Point mutations in a minibinder against a META domain

The target is the META domain from Chryseobacterium taklimakanense.

Target sequence: MNKVFSLLLGILLSLALQSCSPQKLPPGEFQRQWMMVAYKDYSKAFLTESKAQIDLSPVKSTRYGAFMGCNRMFLSADFFKNGTVKFSDAGSTMMYCEGRMDLESDFAKDLPTMTKYKIEGHNLTLSNEKGIEMKFIAADWD

Starting binder, 64 residues: DDKKIYLYKIYFRDKDGNLKTIFVKVESDEEDRFPTKEEIREQARKDFPEYREDVERFLKGYFR

The two are predicted to dock like this:
């Protein structure tokens, strides 16, 4: 009786302690300006010239900015401790910049499909289940 | 009032996952004021009534 009851109680407590909801990542670690250094077949030189970036530095908001060479872009994101991320679809200003529209269009298409992130020092990698990756380095990293 | 008209592009996905856009006019004396939920809804009702549910999904994701 006591041994069986204690075993069942231990099992129930173990199950109850396994939280199913991922916790959001606290402010600080991800909240930097991230300069894009690798994405699809865009050369690093082109990404640098475009000043391609996601600005996650605002600390009081989940609404962030991005820039891919032409329009200011607006998005929301949640980062989670388990390594997952959720991005909204984007909004942007509405300018035309010859030769610079493909990157922001591709970015707007792909960003909301990103499901995982990895931060290693000053490097951020976003990825999805289709194998698309976006790699960034922190703007304050020399 | 020195209000100006600003144009914004809102991306959203239809039920098949295809990327679609709507365009929203904002009359404002502030530069860079992103449209409100209601401004986006109003524009979508006029121009893209067939995507009403898809636009609501965008609003839920962005304005959470």
């Amino acid at each position: 009786m006591n041994k069986v009851f204690s075993l069942l109680l231990g099992i129930l407590l173990s199950l109850a302690l396994q939280s199913c909801s991922p916790q959001k990542l606290p402010p600080g670690e991800f909240q930097r300006q991230w300069m894009m250094v690798a994405y699809k077949d865009y050369s690093k030189a082109f990404l640098t010239e475009s000043k391609a970036q996601i600005d996650l530095s605002p600390v009081k908001s989940t609404r962030y900015g991005a820039f891919m060479g032409c329009n200011r872009m607006f998005l929301s994101a949640d980062f989670f401790k388990n390594g997952t991320v959720k991005f909204s679809d984007a909004g942007s200003t509405m300018m035309y910049c010859e030769g610079r529209m493909d990157l922001e269009s591709d970015f707007a298409k792909d960003l909301p499909t990103m499901t995982k992130y990895k931060i290693e020092g000053h490097n951020l990698t976003l990825s999805n289940e289709k194998g698309i990756e976006m790699k960034f380095i922190a703007a304050d990293w020399d | 009032d020195d209000k100006k008209i600003y144009l914004y592009k809102i991306y959203f996905r239809d039920k098949d996952g295809n990327l679609k856009t709507i365009f929203v006019k904002v009359e404002s004396d502030e530069e860079d004021r992103f449209p409100t939920k209601e401004e986006i809804r109003e524009q979508a009702r006029k121009d893209f009534p067939e995507y009403r549910e898809d636009v609501e999904r965008f609003l839920k994701g962005y304005f959470r």

All structures and binding changes described here are computational predictions, unconfirmed by measurement.

With D32F in place, predicted binding rises sharply. In the starting binder, the loop residue D32 lies against target R72 and forms a salt bridge with it. Phenylalanine gives up that bridge but stays against R72 and also reaches target T93, suggesting that covering this surface is worth more than pairing its charge. This variant becomes the working design.

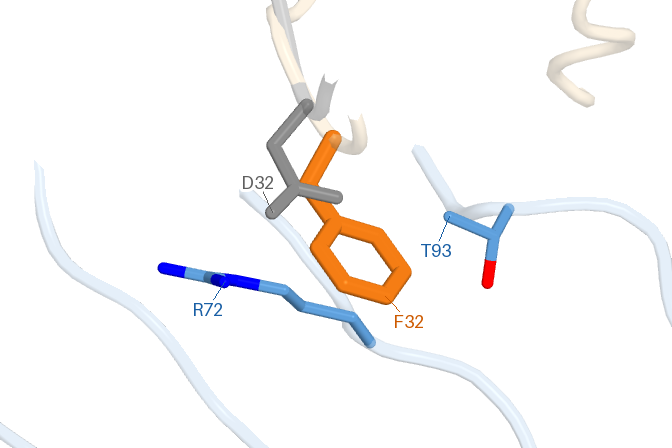
D32F beside target R72 and T93, with the old side chain in gray, the new one in orange and target residues in blue. Here and below, any dashes link polar atoms that lie close in one sampled model; only those that persist from model to model count as bonds in the text.

Calculations indicate that R13K strongly disfavors complex formation. R13, on the binder's first strand, donates a hydrogen bond to the backbone of target K109, whereas the lysine variant cannot be placed reliably on the target. Since the positive charge is preserved, arginine's longer reach and branched hydrogen-bonding group probably matter. R13 stays.

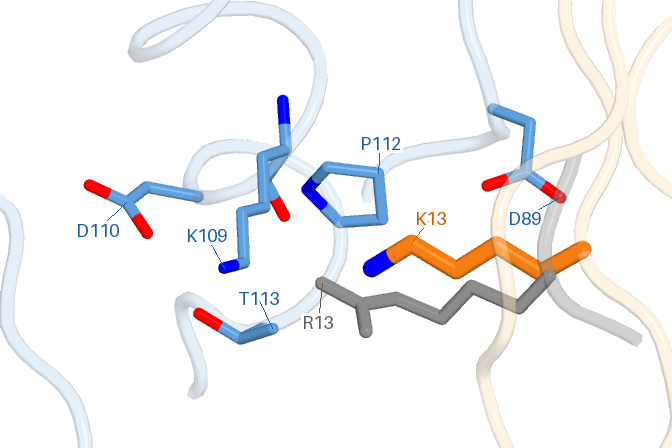
R13K laid onto the earlier design's pose, with target D89, K109, D110, P112 and T113.

Y11H appears to impair predicted binding severely. Binder Y11 pairs its backbone with that of target A90 and rests its ring on target A90 and A108. With histidine, no dependable complex emerges. Its smaller, more polar ring may be a poor cover for the alanine methyl groups, and the working design keeps tyrosine.

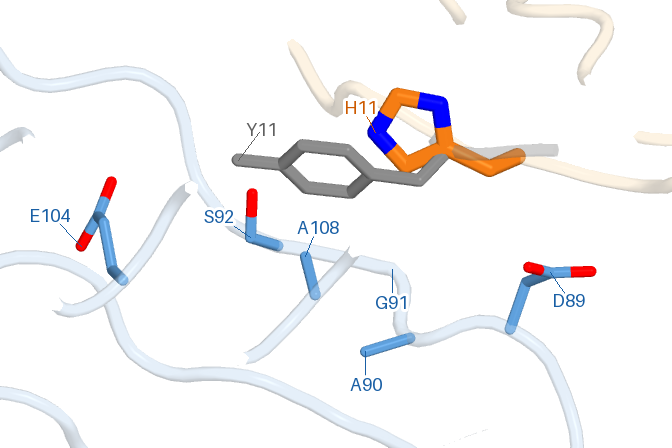
Y11H among target residues including A90, G91, S92 and A108.

At the same position, Y11F is predicted to render the binder less potent. Phenylalanine preserves the backbone pairing and the alanine contacts, and adds contact with target G91 and S92, but binder R13 loses its hydrogen bond to target K109. Removing the hydroxyl may let the strand settle differently, at a neighbor's expense. Y11 is again retained.

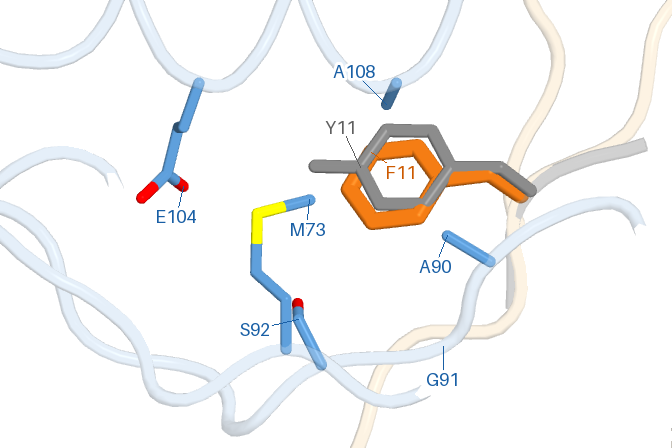
Y11F with target M73, A90, G91, S92, E104 and A108.

What L19D produces is much weaker predicted binding. L19, on the binder's second strand, leans on target K109, and the aspartate variant has no well-defined binding position. An acid might seem a natural partner for lysine, but leucine probably uses the hydrocarbon part of that side chain, which a short, charged group would cover poorly. The mutation is dropped.

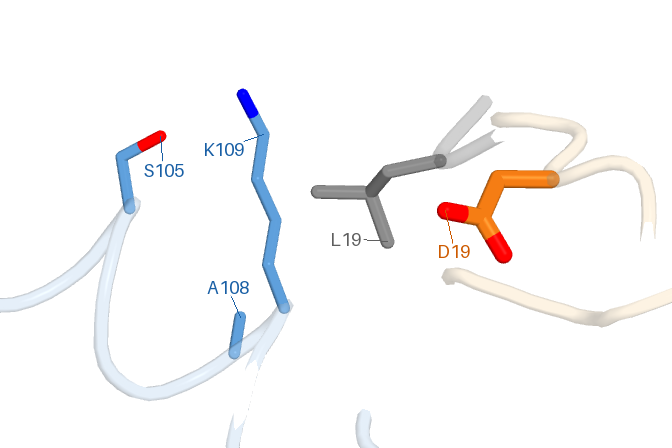
L19D near target S105, A108 and K109.

Once Y8W is made, the binder is expected to grip the target more loosely than the working design does. Either ring at this first-strand position contacts target F74, S92 and T93, but with tryptophan the adjacent binder L7 loses its backbone hydrogen bond to target M94. The larger ring may disturb the end of the strand pairing. Y8 remains.

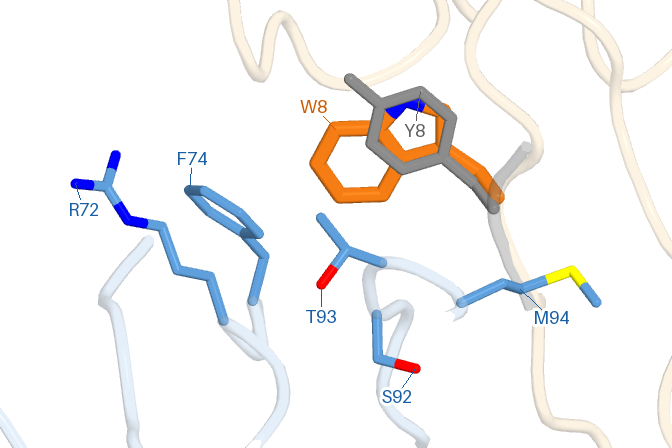
Y8W with target R72, F74, S92, T93 and M94.

With F23P in place, computed binding rises. Both the old phenylalanine and the new proline sit against target M94 from the binder's second strand, so the contacts do not explain the gain. Proline often disrupts strands, though here its rigidity might suit the local backbone. The working design now carries D32F+F23P.

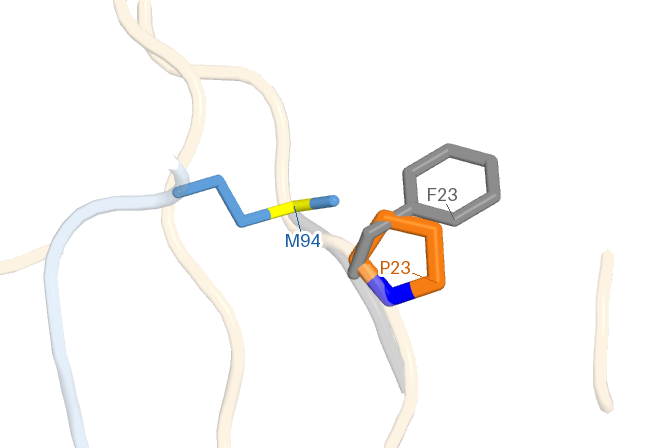
F23P beside target M94.

Calculations indicate that I22L is roughly neutral toward complex formation. Neither isomer makes lasting contact with the target from this second-strand position. A salt bridge forms elsewhere, between binder R13 and target D89, but brings no clear overall benefit. The working design keeps I22.

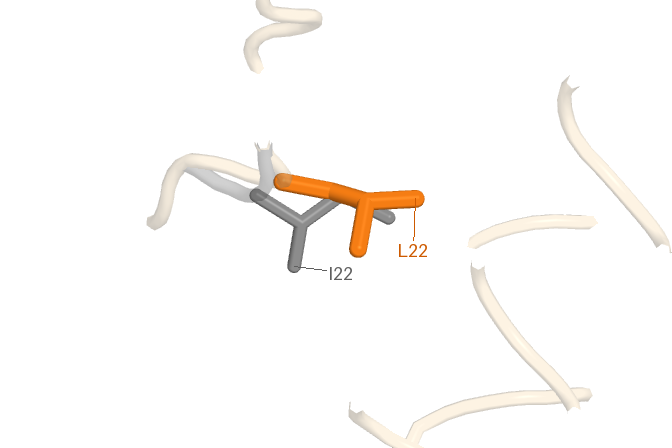
I22L, with no target residue close enough to be drawn.

Y8E appears, in the model, to impair binding. Glutamate only grazes target S92, T93 and M94, and leaves target F74 altogether. Target M94 also loses its backbone bond with binder L7 and its contact with binder P23, although binder K9 gains contact with target S92. Together with Y8W, this suggests that tyrosine's size and shape help seat this end of the strand. Tyrosine is kept.

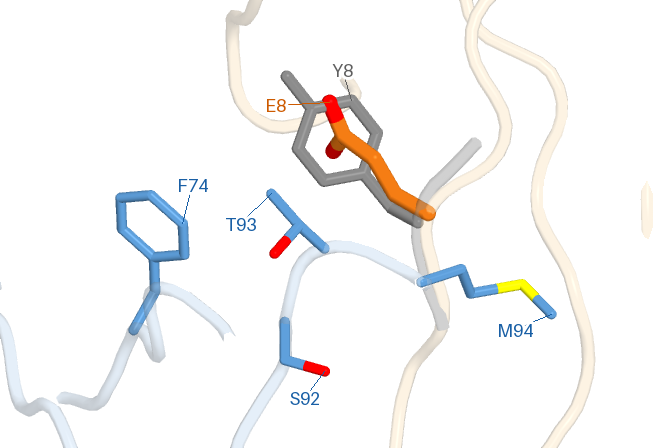
Y8E with target F74, S92, T93 and M94.

R13E is predicted to make the binder far less potent. Glutamate's side chain cannot donate arginine's hydrogen bond to the backbone of target K109, and the variant's placement becomes uncertain. Repulsion from target D89 may contribute, but lysine also fares badly, so loss of the arginine group itself is the likelier common cause. R13 is retained.

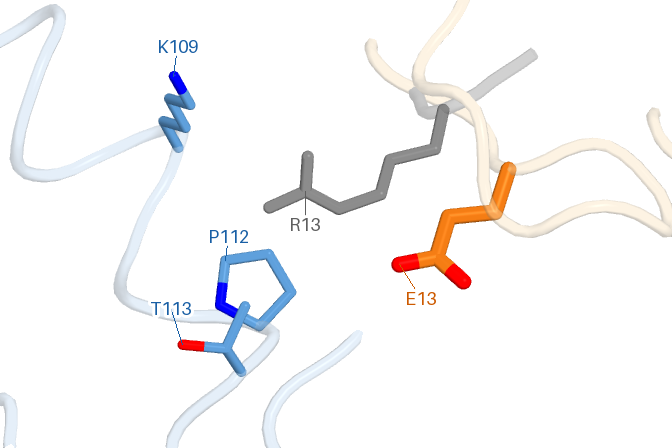
R13E near target K109, P112 and T113.

What L7A produces is essentially unaltered predicted binding. Alanine still touches target M94, although the backbone hydrogen bond to that residue disappears. The bond therefore seems dispensable, which cautions against blaming its loss alone for the results at binder position 8. With no gain from the change, L7 stays.

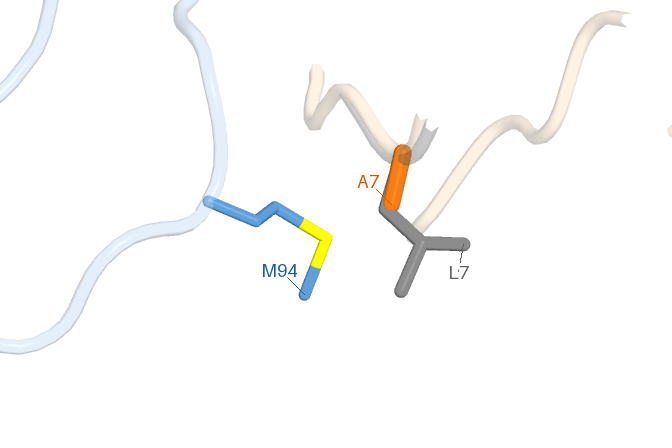
L7A beside target M94.

Once I10N is made, the binder is expected to hold the target far more loosely. I10, on the binder's first strand, only brushes target A90 and G91, yet the asparagine variant yields no trustworthy bound arrangement. Isoleucine is hydrophobic and favors strands, so it may support the shape of the binding strand. The working design is unchanged.

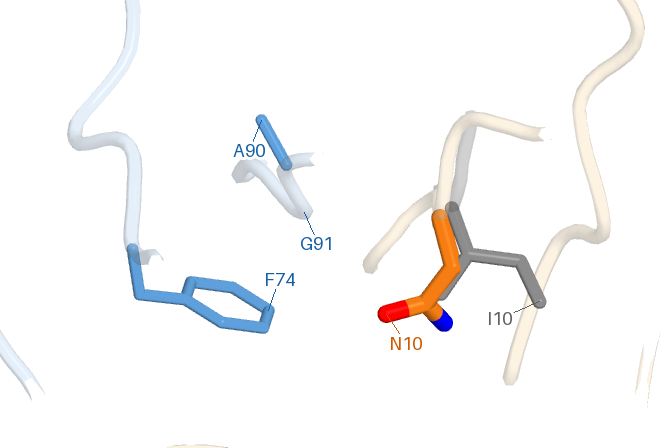
I10N with target F74, A90 and G91.

With F34M in place, modelled binding falls. The binder's loop residue F34 lies on target F74 and G91, while methionine keeps F74 and exchanges G91 for target R63. Binder Y62 loses contact with target L75, and the backbone hydrogen bond to target S76 passes from Y62 to binder G61. Binder K9 also gains a salt bridge with target E104. The rigid ring may organize this region better than a flexible chain does, and F34 is kept.

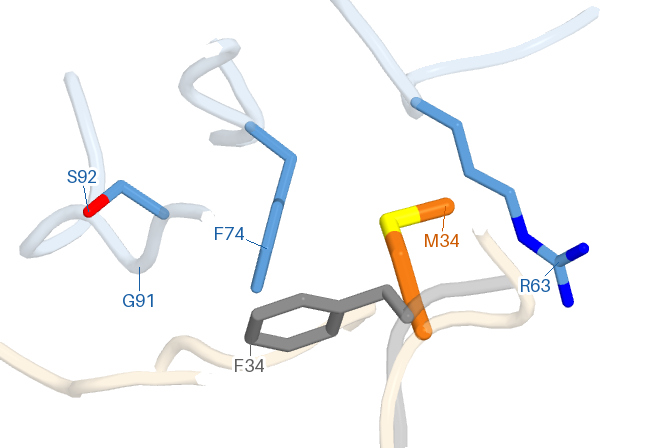
F34M with target R63, F74, G91 and S92.

Calculations indicate that K9Y strongly disfavors the complex. Like lysine, tyrosine pairs its backbone with target S92 and lies against target M94. Elsewhere, binder P23 loses M94, while binder Y11 gains contact with target G91 and S92, including a hydrogen bond to the latter. The bulky ring may displace P23, but these shifts do not readily explain so large a loss. The mutation is set aside.

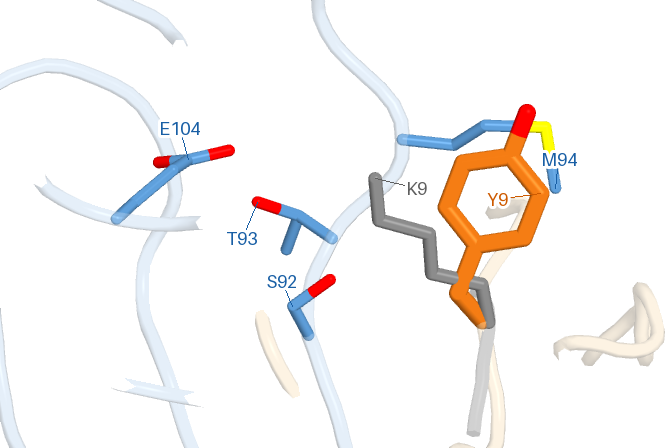
K9Y with target S92, T93, M94 and E104.

K9R appears to have little effect on predicted binding. Arginine maintains the backbone bond to target S92 and the contact with target M94, and adds a salt bridge to target E104. A long, flexible, positive side chain seems to fit here, while the extra charge pair may scarcely repay the cost of shedding water. K9 stays.

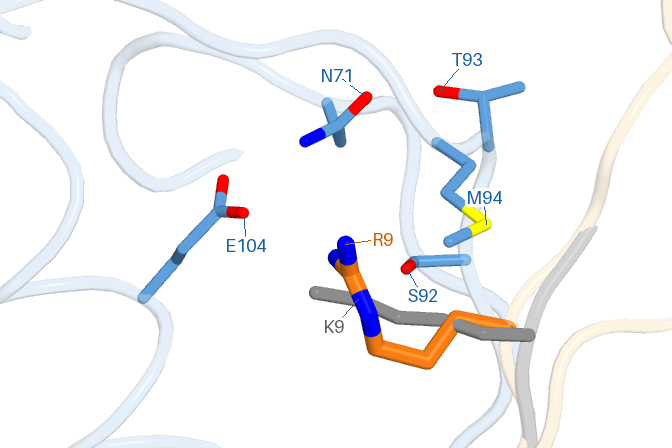
K9R with target N71, S92, T93, M94 and E104.

I10W is predicted to render the binder much less potent. Tryptophan, like isoleucine, only skims target A90 and G91, but F58 in the binder's second helix loses contact with target A90. Read alongside I10N, this suggests that position 10 needs a hydrophobic side chain of moderate size to keep its neighbors in place. I10 is retained.

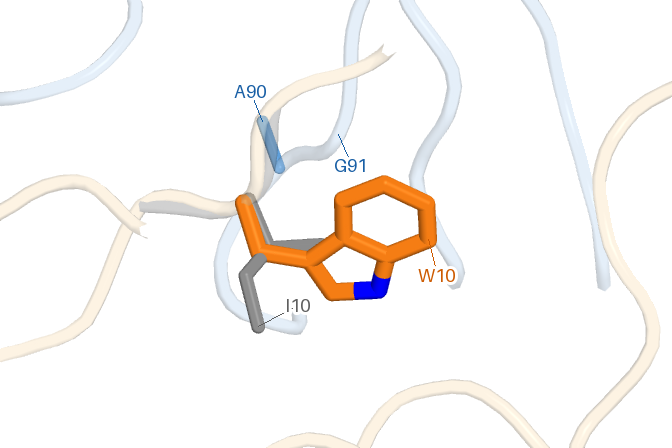
I10W near target A90 and G91.

The best design overall is D32F+F23P, which has a confidently modelled interface and is predicted to bind far better than the starting binder.

Final sequence: DDKKIYLYKIYFRDKDGNLKTIPVKVESDEEFRFPTKEEIREQARKDFPEYREDVERFLKGYFR

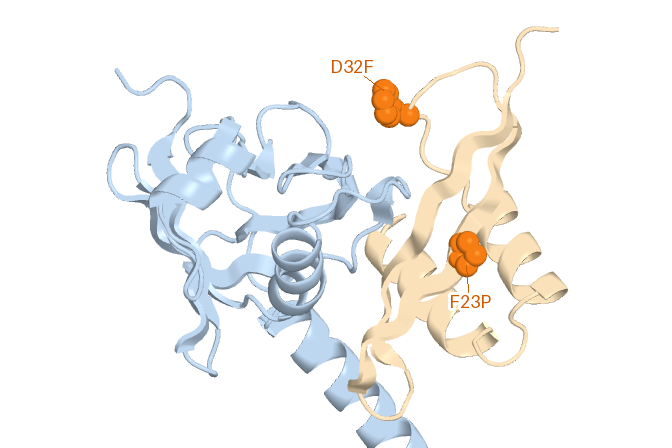
The whole final complex, with the target in pale blue, the binder in pale orange and the side chains changed by D32F+F23P as orange spheres.

For this target, the predictions favor a binder strand that pairs its backbone with target A90, S92 and M94. Along that strand they favor tyrosine at 8 against target F74, isoleucine at 10 as a likely support, tyrosine at 11 over target A90 and A108, and arginine at 13 reaching the backbone of target K109. Binder position 9 accepts lysine or arginine, 7 accepts leucine or alanine, and 22, on the next strand, accepts isoleucine or leucine.

Around this pairing, the favored binder side chains are nonpolar: leucine at 19 against target K109, proline at 23 against target M94, and phenylalanines at 32 and 34 against target R72 and F74, respectively. Binder F58, Y62, F63 and R64 extend the interface, the last through a salt bridge to target D78, although no variant tests them. The predictions argue against acids at binder positions 8, 13, 19 and 32, against bulkier aromatic side chains at 8, 9 and 10, and against assuming that a conservative exchange at 11, 13 or 34 is harmless.